Mutating a minibinder against a PilZ domain-containing protein

The target is a PilZ domain-containing protein from Pseudomonadota.

Target sequence: MNFPSTNDFLENFGLEPLEEDPSMAYCRYVKMAPAEELEVDISFSAVADSFQAVLRCSRREVVTLSSEKVRSIKIQNDALGSGVHVVFDIHGVTSEALVKLEPELNIRWWTLRSE

Starting minibinder: GASLTIRYSADGTLSVVYALGNHREEKVFDLAEVPKEELYREIRRAASKFQNAHREEIARASQ

All the complexes described here are models, and the binding outcomes drawn from them are predictions, not measurements.

Round 1 tries K36R, which is predicted to be neutral. Lys36, on the binder's helix, forms a salt bridge with the target's Glu37, and arginine keeps it. Either long, positive side chain seems to serve, and the starting design remains the baseline.

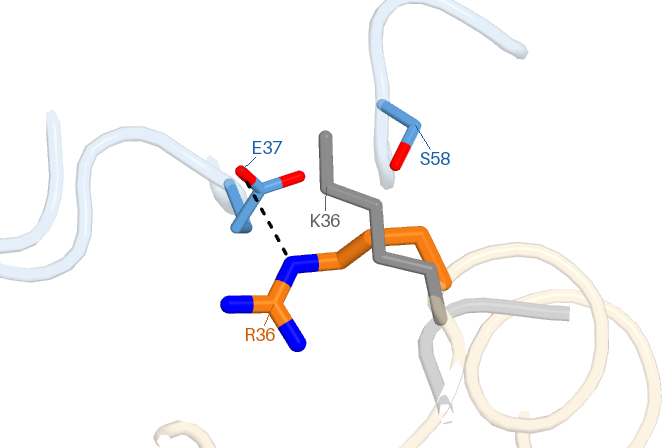
K36R near the target's Glu37 and Ser58, with the old side chain gray, the new one orange and target residues blue. Throughout, dashed lines are the polar contacts of just the one model drawn; the discussion ignores those that don't recur across predictions.

In round 2, A2K+T5S scores below the baseline. Both positions lie on the binder's first strand, where Ala2 makes a backbone hydrogen bond with the target's Thr111 and Thr5 only grazes target residues 106 to 108. The mutant has no reliable modelled pose, so contacts cannot say which change is responsible.

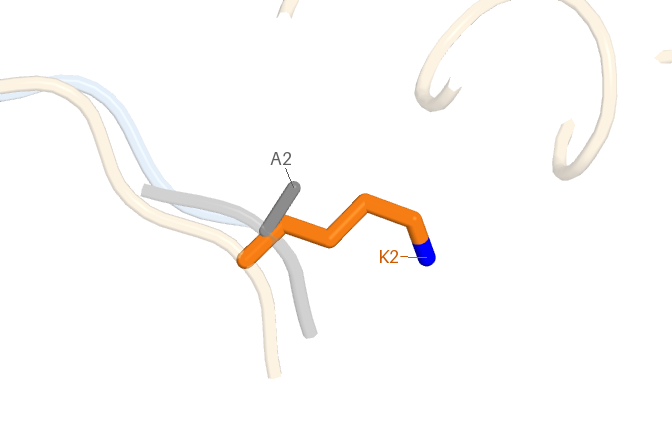
A2K, with no target residue near enough to draw.

Round 3, I6L, leaves the prediction about level. Binder Ile6 rests on the target's Leu55 and pairs its backbone with Ile107. Leucine touches both Leu38 and Leu55 on the target, but pairs with Leu105, taking that bond from binder Tyr8. The strand apparently shifts for no net gain.

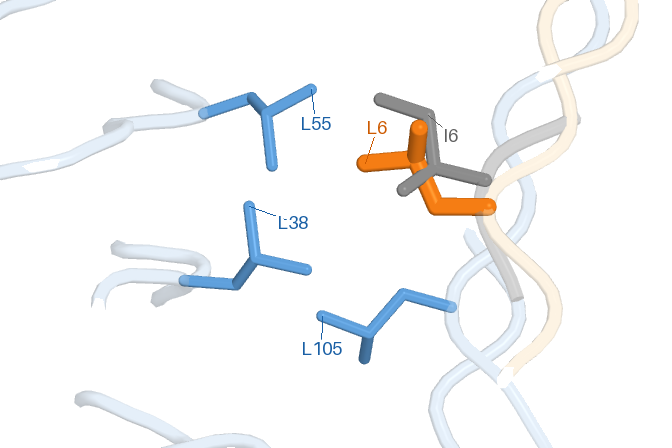
I6L with target Leu38, Leu55 and Leu105, the old binder overlaid on the new pose.

With L4Q in round 4, the modelled interaction gets much weaker. Binder Leu4 makes a backbone hydrogen bond with the target's Trp109, while the mutant cannot be placed with confidence. Glutamine could make the same bond, so the likelier problem is a polar side chain in hydrophobic surroundings.

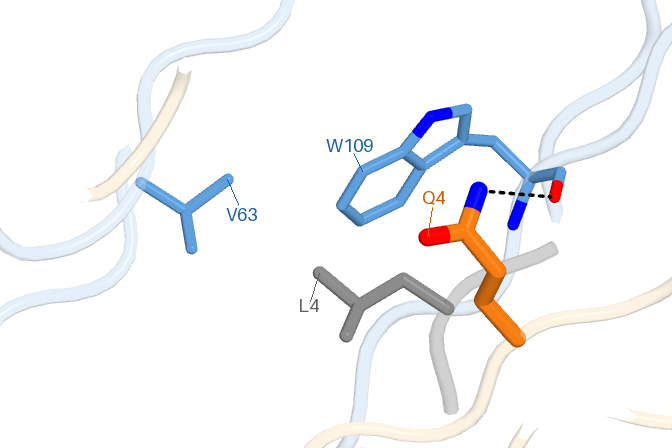
L4Q beside target Val63 and Trp109.

F50L, in round 5, is expected to make little difference. Leucine lies against the target's Trp109 just as the binder's Phe50 does, while small gains and losses occur elsewhere. An aromatic ring appears optional at this helix position.

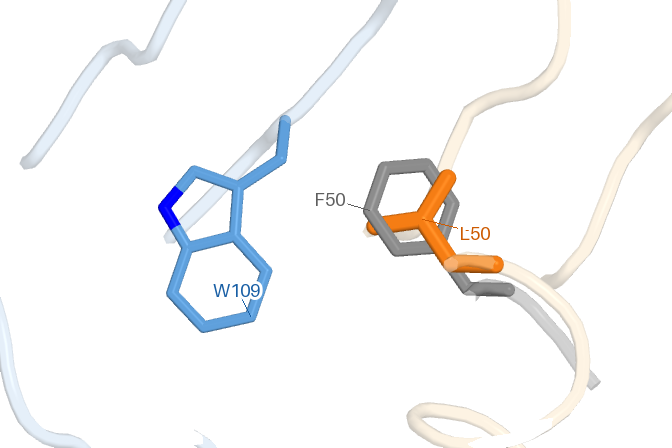
F50L next to target Trp109.

Round 6 brings Y8F, which comes out ahead in the prediction. On the binder's first strand, Tyr8 touches the target's Pro34. Phenylalanine settles against Leu38 instead, keeping the backbone bond to Leu105. Losing the hydroxyl probably suits this greasy patch. Binder Leu4 also reaches target Leu65, and binder Lys36 and Tyr40 gain hydrogen bonds to target Ser58 and the Cys57 backbone. Y8F joins the baseline.

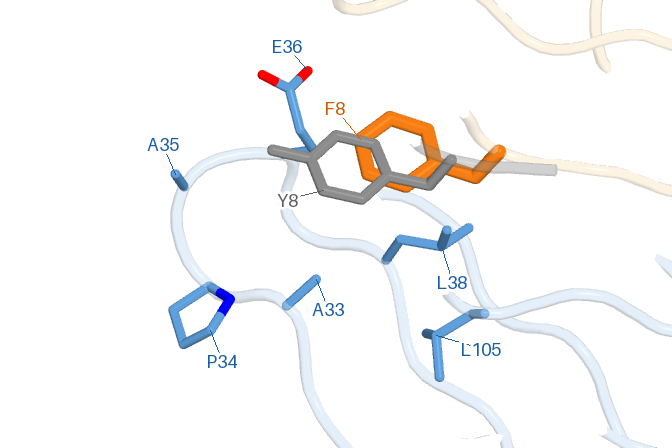
Y8F among target residues including Pro34, Leu38 and Leu105.

In round 7, Q51A is predicted to be strongly deleterious. Gln51, on the binder's helix, hydrogen-bonds to the backbone of target Thr64 and leans on Leu65, whereas alanine holds no lasting contact. Binder Leu4 also loses Leu65, and binder Arg44 loses its bond to the target's Val62 backbone. So small a side chain may leave this edge of the interface unsupported.

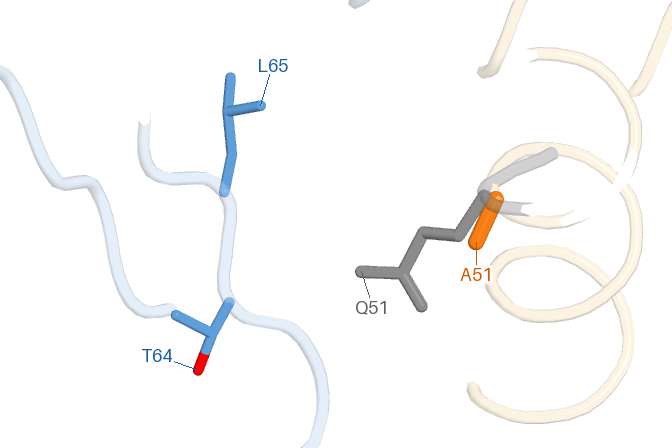
Q51A near target Thr64 and Leu65.

I58L is expected to hurt in round 8. Late in the binder's helix, Ile58 fits against the target's Ile90, His91 and Val93. Leucine misses His91, and binder His54 loses its hydrogen bond to target Ser95. New contacts at binder Phe8 and Leu14 do not compensate. Isoleucine's branching close to the backbone may fit better here, so it stays.

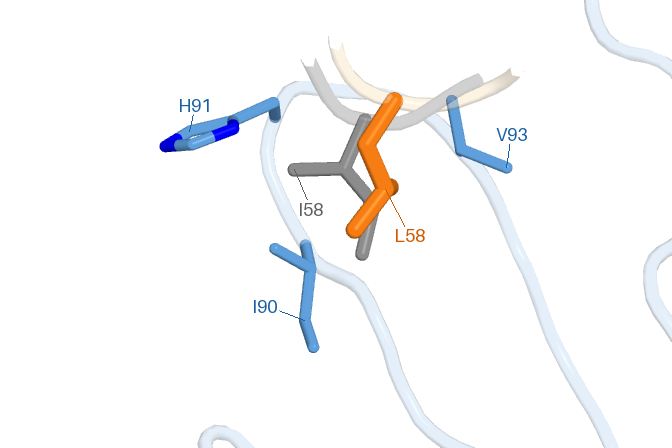
I58L against target Ile90, His91 and Val93.

Round 9 tests H54R, and the modelled interaction gets stronger. Binder His54 hydrogen-bonds to the target's Ser95 and rests on Thr111. Arginine keeps both contacts and adds a hydrogen bond to Ser67. Its longer reach plausibly lets it bridge the two serines, and H54R is carried forward.

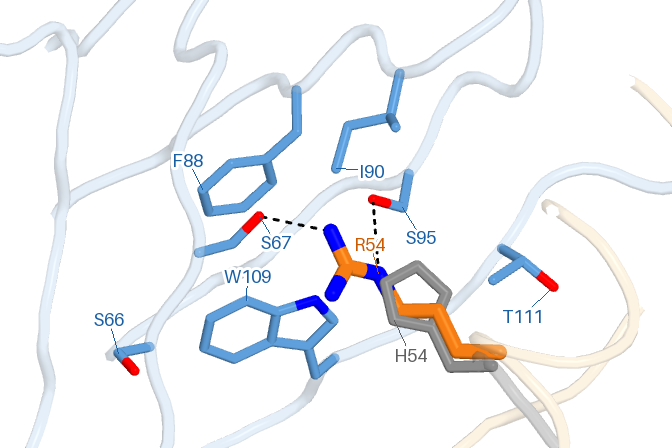
H54R with target residues including Ser67, Ser95 and Thr111.

In round 10, L31R+S62A scores above the baseline. Leu31, in a binder loop, has no consistent target contact, but arginine there hydrogen-bonds to the backbone of target Glu36 and lies along Leu38. Near the end of the binder's helix, Ala62 touches target His91 as serine does. Elsewhere, binder Thr5 and Phe8 gain target Arg108 and Cys57, while binder Ile6 loses Leu55. The new loop contacts are suggestive, but neither mutation is tested alone. Both enter the baseline.

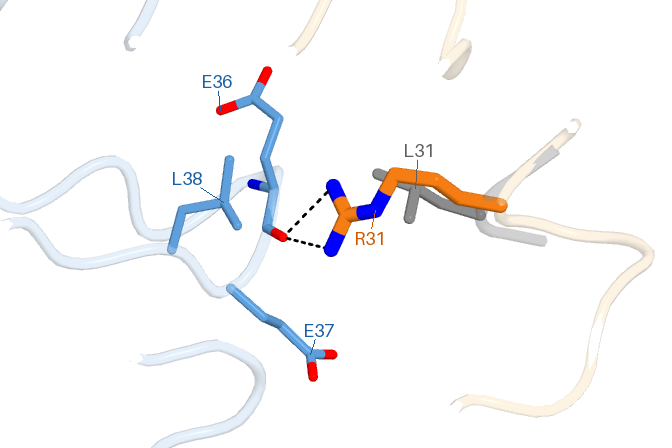
L31R beside target Glu36, Glu37 and Leu38.

R54Y, in round 11, is predicted to be neutral. Like the binder's Arg54, tyrosine bonds to target Ser67 and Ser95 and touches Thr111, and it adds packing against Ser95 and Trp109. Reaching both serines therefore seems to matter more than carrying a charge. Arg54 is retained.

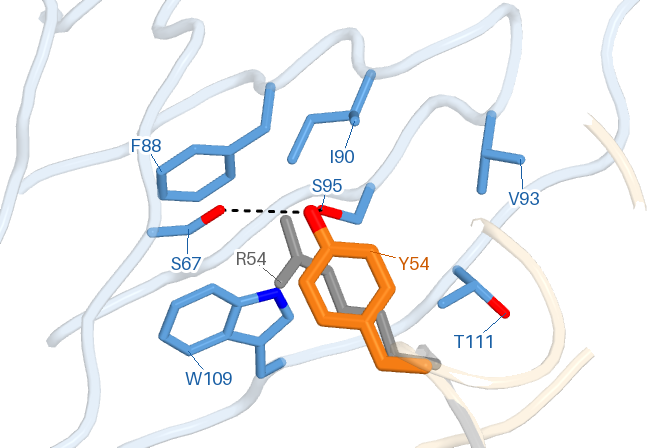
R54Y with target residues including Ser67, Ser95, Trp109 and Thr111.

Round 12's A10S scores about the same as the baseline. The backbone of Ala10, in a binder loop, already hydrogen-bonds to the target's Glu104. Serine adds another bond and some packing there, but a polar contact that competes with water may be worth little.

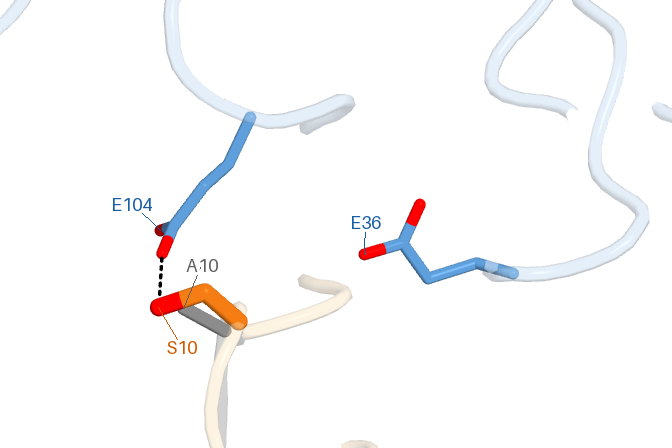
A10S near target Glu36 and Glu104.

H23Y, in round 13, is expected neither to help nor to hurt. The position is on the binder's third strand, and neither ring keeps any contact with the target.

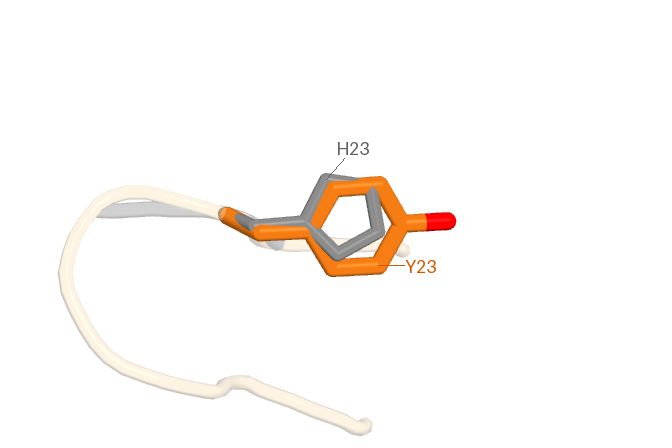
H23Y, with no target residue within drawing distance.

Round 14 tries T5S alone, with essentially no change in the prediction. Binder Thr5 now rests on the target's Arg108, and serine, a methyl group shorter, only brushes it and its neighbours. This points toward A2K as the trouble in round 2, although the baseline has changed since then.

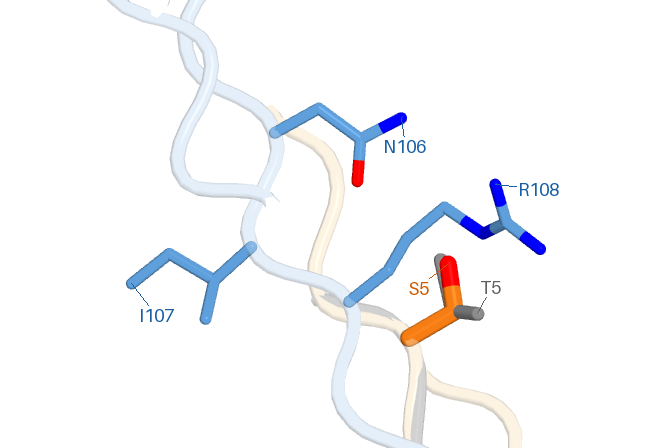
T5S alongside target Asn106, Ile107 and Arg108.

In round 15, Y40F comes out level in the prediction. On the binder's helix, Tyr40 covers the target's Cys57, Arg60 and Val62 and hydrogen-bonds to the Cys57 backbone. Phenylalanine gives up the bond but keeps the packing, though binder Phe8 loses touch with Cys57. The ring seems to do most of the work.

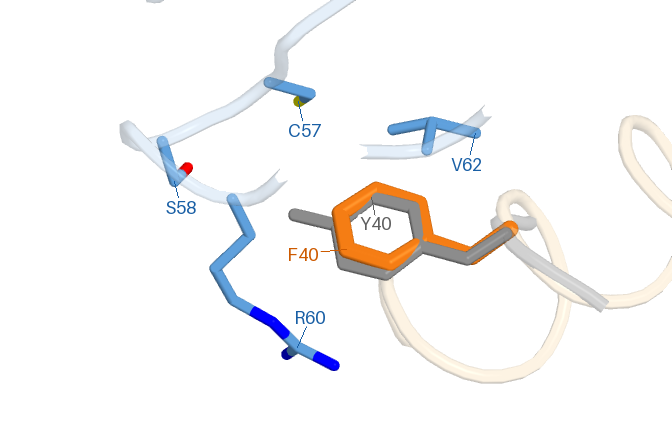
Y40F against target Cys57, Ser58, Arg60 and Val62.

With F8L in round 16, the design comes out behind in the prediction. Binder Phe8 spans the target's Leu38, Leu55 and Cys57. Leucine keeps the backbone bond to Leu105 but reaches only Leu38 of those three, and binder Arg31 shifts its packing from target Leu38 to Glu36. Taken with round 6, this suggests a site that prefers a full ring without a polar tip.

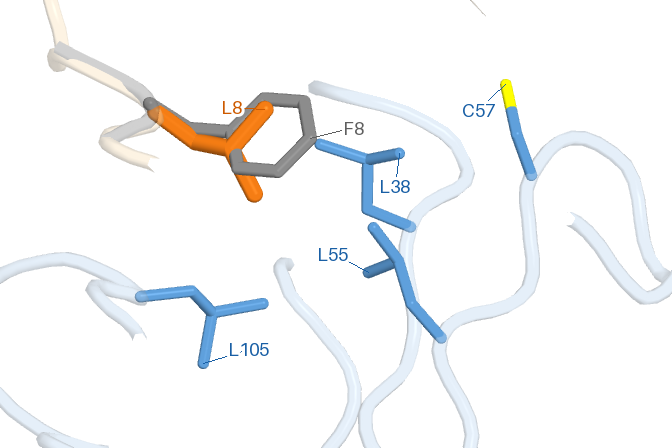
F8L with target Leu38, Leu55, Cys57 and Leu105.

Round 17, R44F, is predicted to be neutral. Arg44, on the binder's helix, touches the target's Val62 and hydrogen-bonds to its backbone, while phenylalanine hardly reaches it. Those contacts appear dispensable, so their loss is unlikely to explain round 7 by itself.

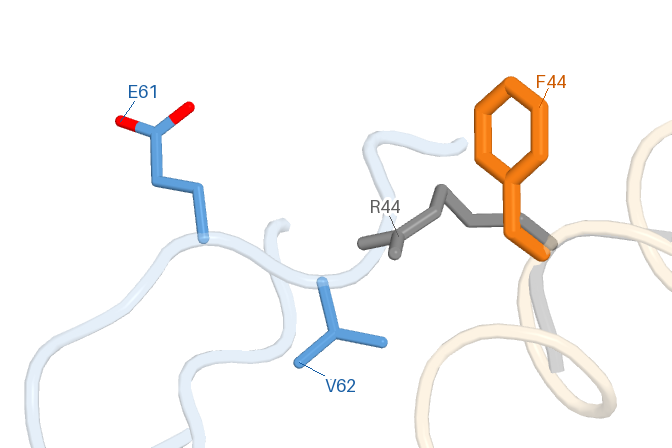
R44F near target Glu61 and Val62.

In round 18, K36L+Q51I scores on a par with the baseline. Leucine at binder position 36 gives up the salt bridge to target Glu37 and the hydrogen bond to Ser58. Binder Gln51 by now only skims target Leu65 and Ser66, and isoleucine likewise skims Leu65. Meanwhile, binder Arg31 gains a salt bridge with target Glu36 and binder Arg54 reaches Trp109, possibly offsetting the losses. Position 51 may need bulk more than an amide, but the paired mutation and altered baseline leave that uncertain.

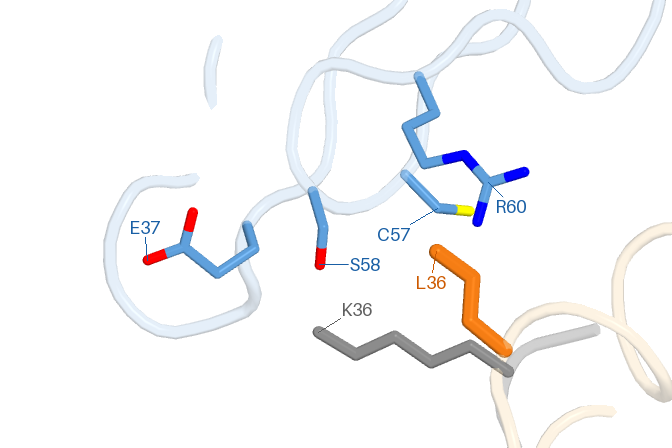
K36L with target Glu37, Cys57, Ser58 and Arg60.

The best design is the baseline set in round 10, carrying Y8F+L31R+H54R+S62A. It scores far above the starting design, and its interface is modelled with confidence.

Final minibinder: GASLTIRFSADGTLSVVYALGNHREEKVFDRAEVPKEELYREIRRAASKFQNARREEIARAAQ

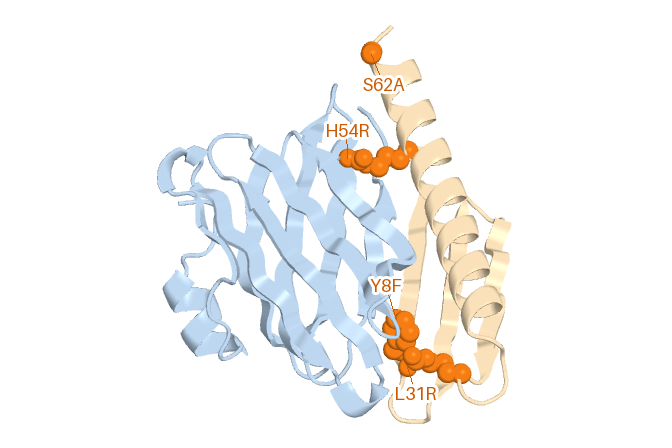
The final complex, with the target pale blue, the binder pale orange and the side chains that differ from the start as orange spheres.

For this target, the predictions favor a binder that pairs one strand with the target's backbone from Leu105 to Thr111 and lays a helix alongside. On that strand, they favor hydrophobic leucine at position 4 and phenylalanine at 8, covering the target's Leu38, Leu55 and Cys57. On the helix, they favor a ring at 40, phenylalanine or leucine at 50 against target Trp109, arginine or tyrosine at 54 to reach target Ser67 and Ser95, and isoleucine at 58 against target Ile90 and Val93. Arg31 and Ala62 in the binder are favored as a pair.

The binder changes predicted to cost the most are glutamine at 4 and alanine at 51. Tyrosine or leucine at 8, leucine at 58 and probably lysine at 2 are also best avoided. The substitutions tried at 5, 6, 10, 23, 36 and 44 appear tolerated, a reminder that gaining or losing a visible contact need not change predicted binding.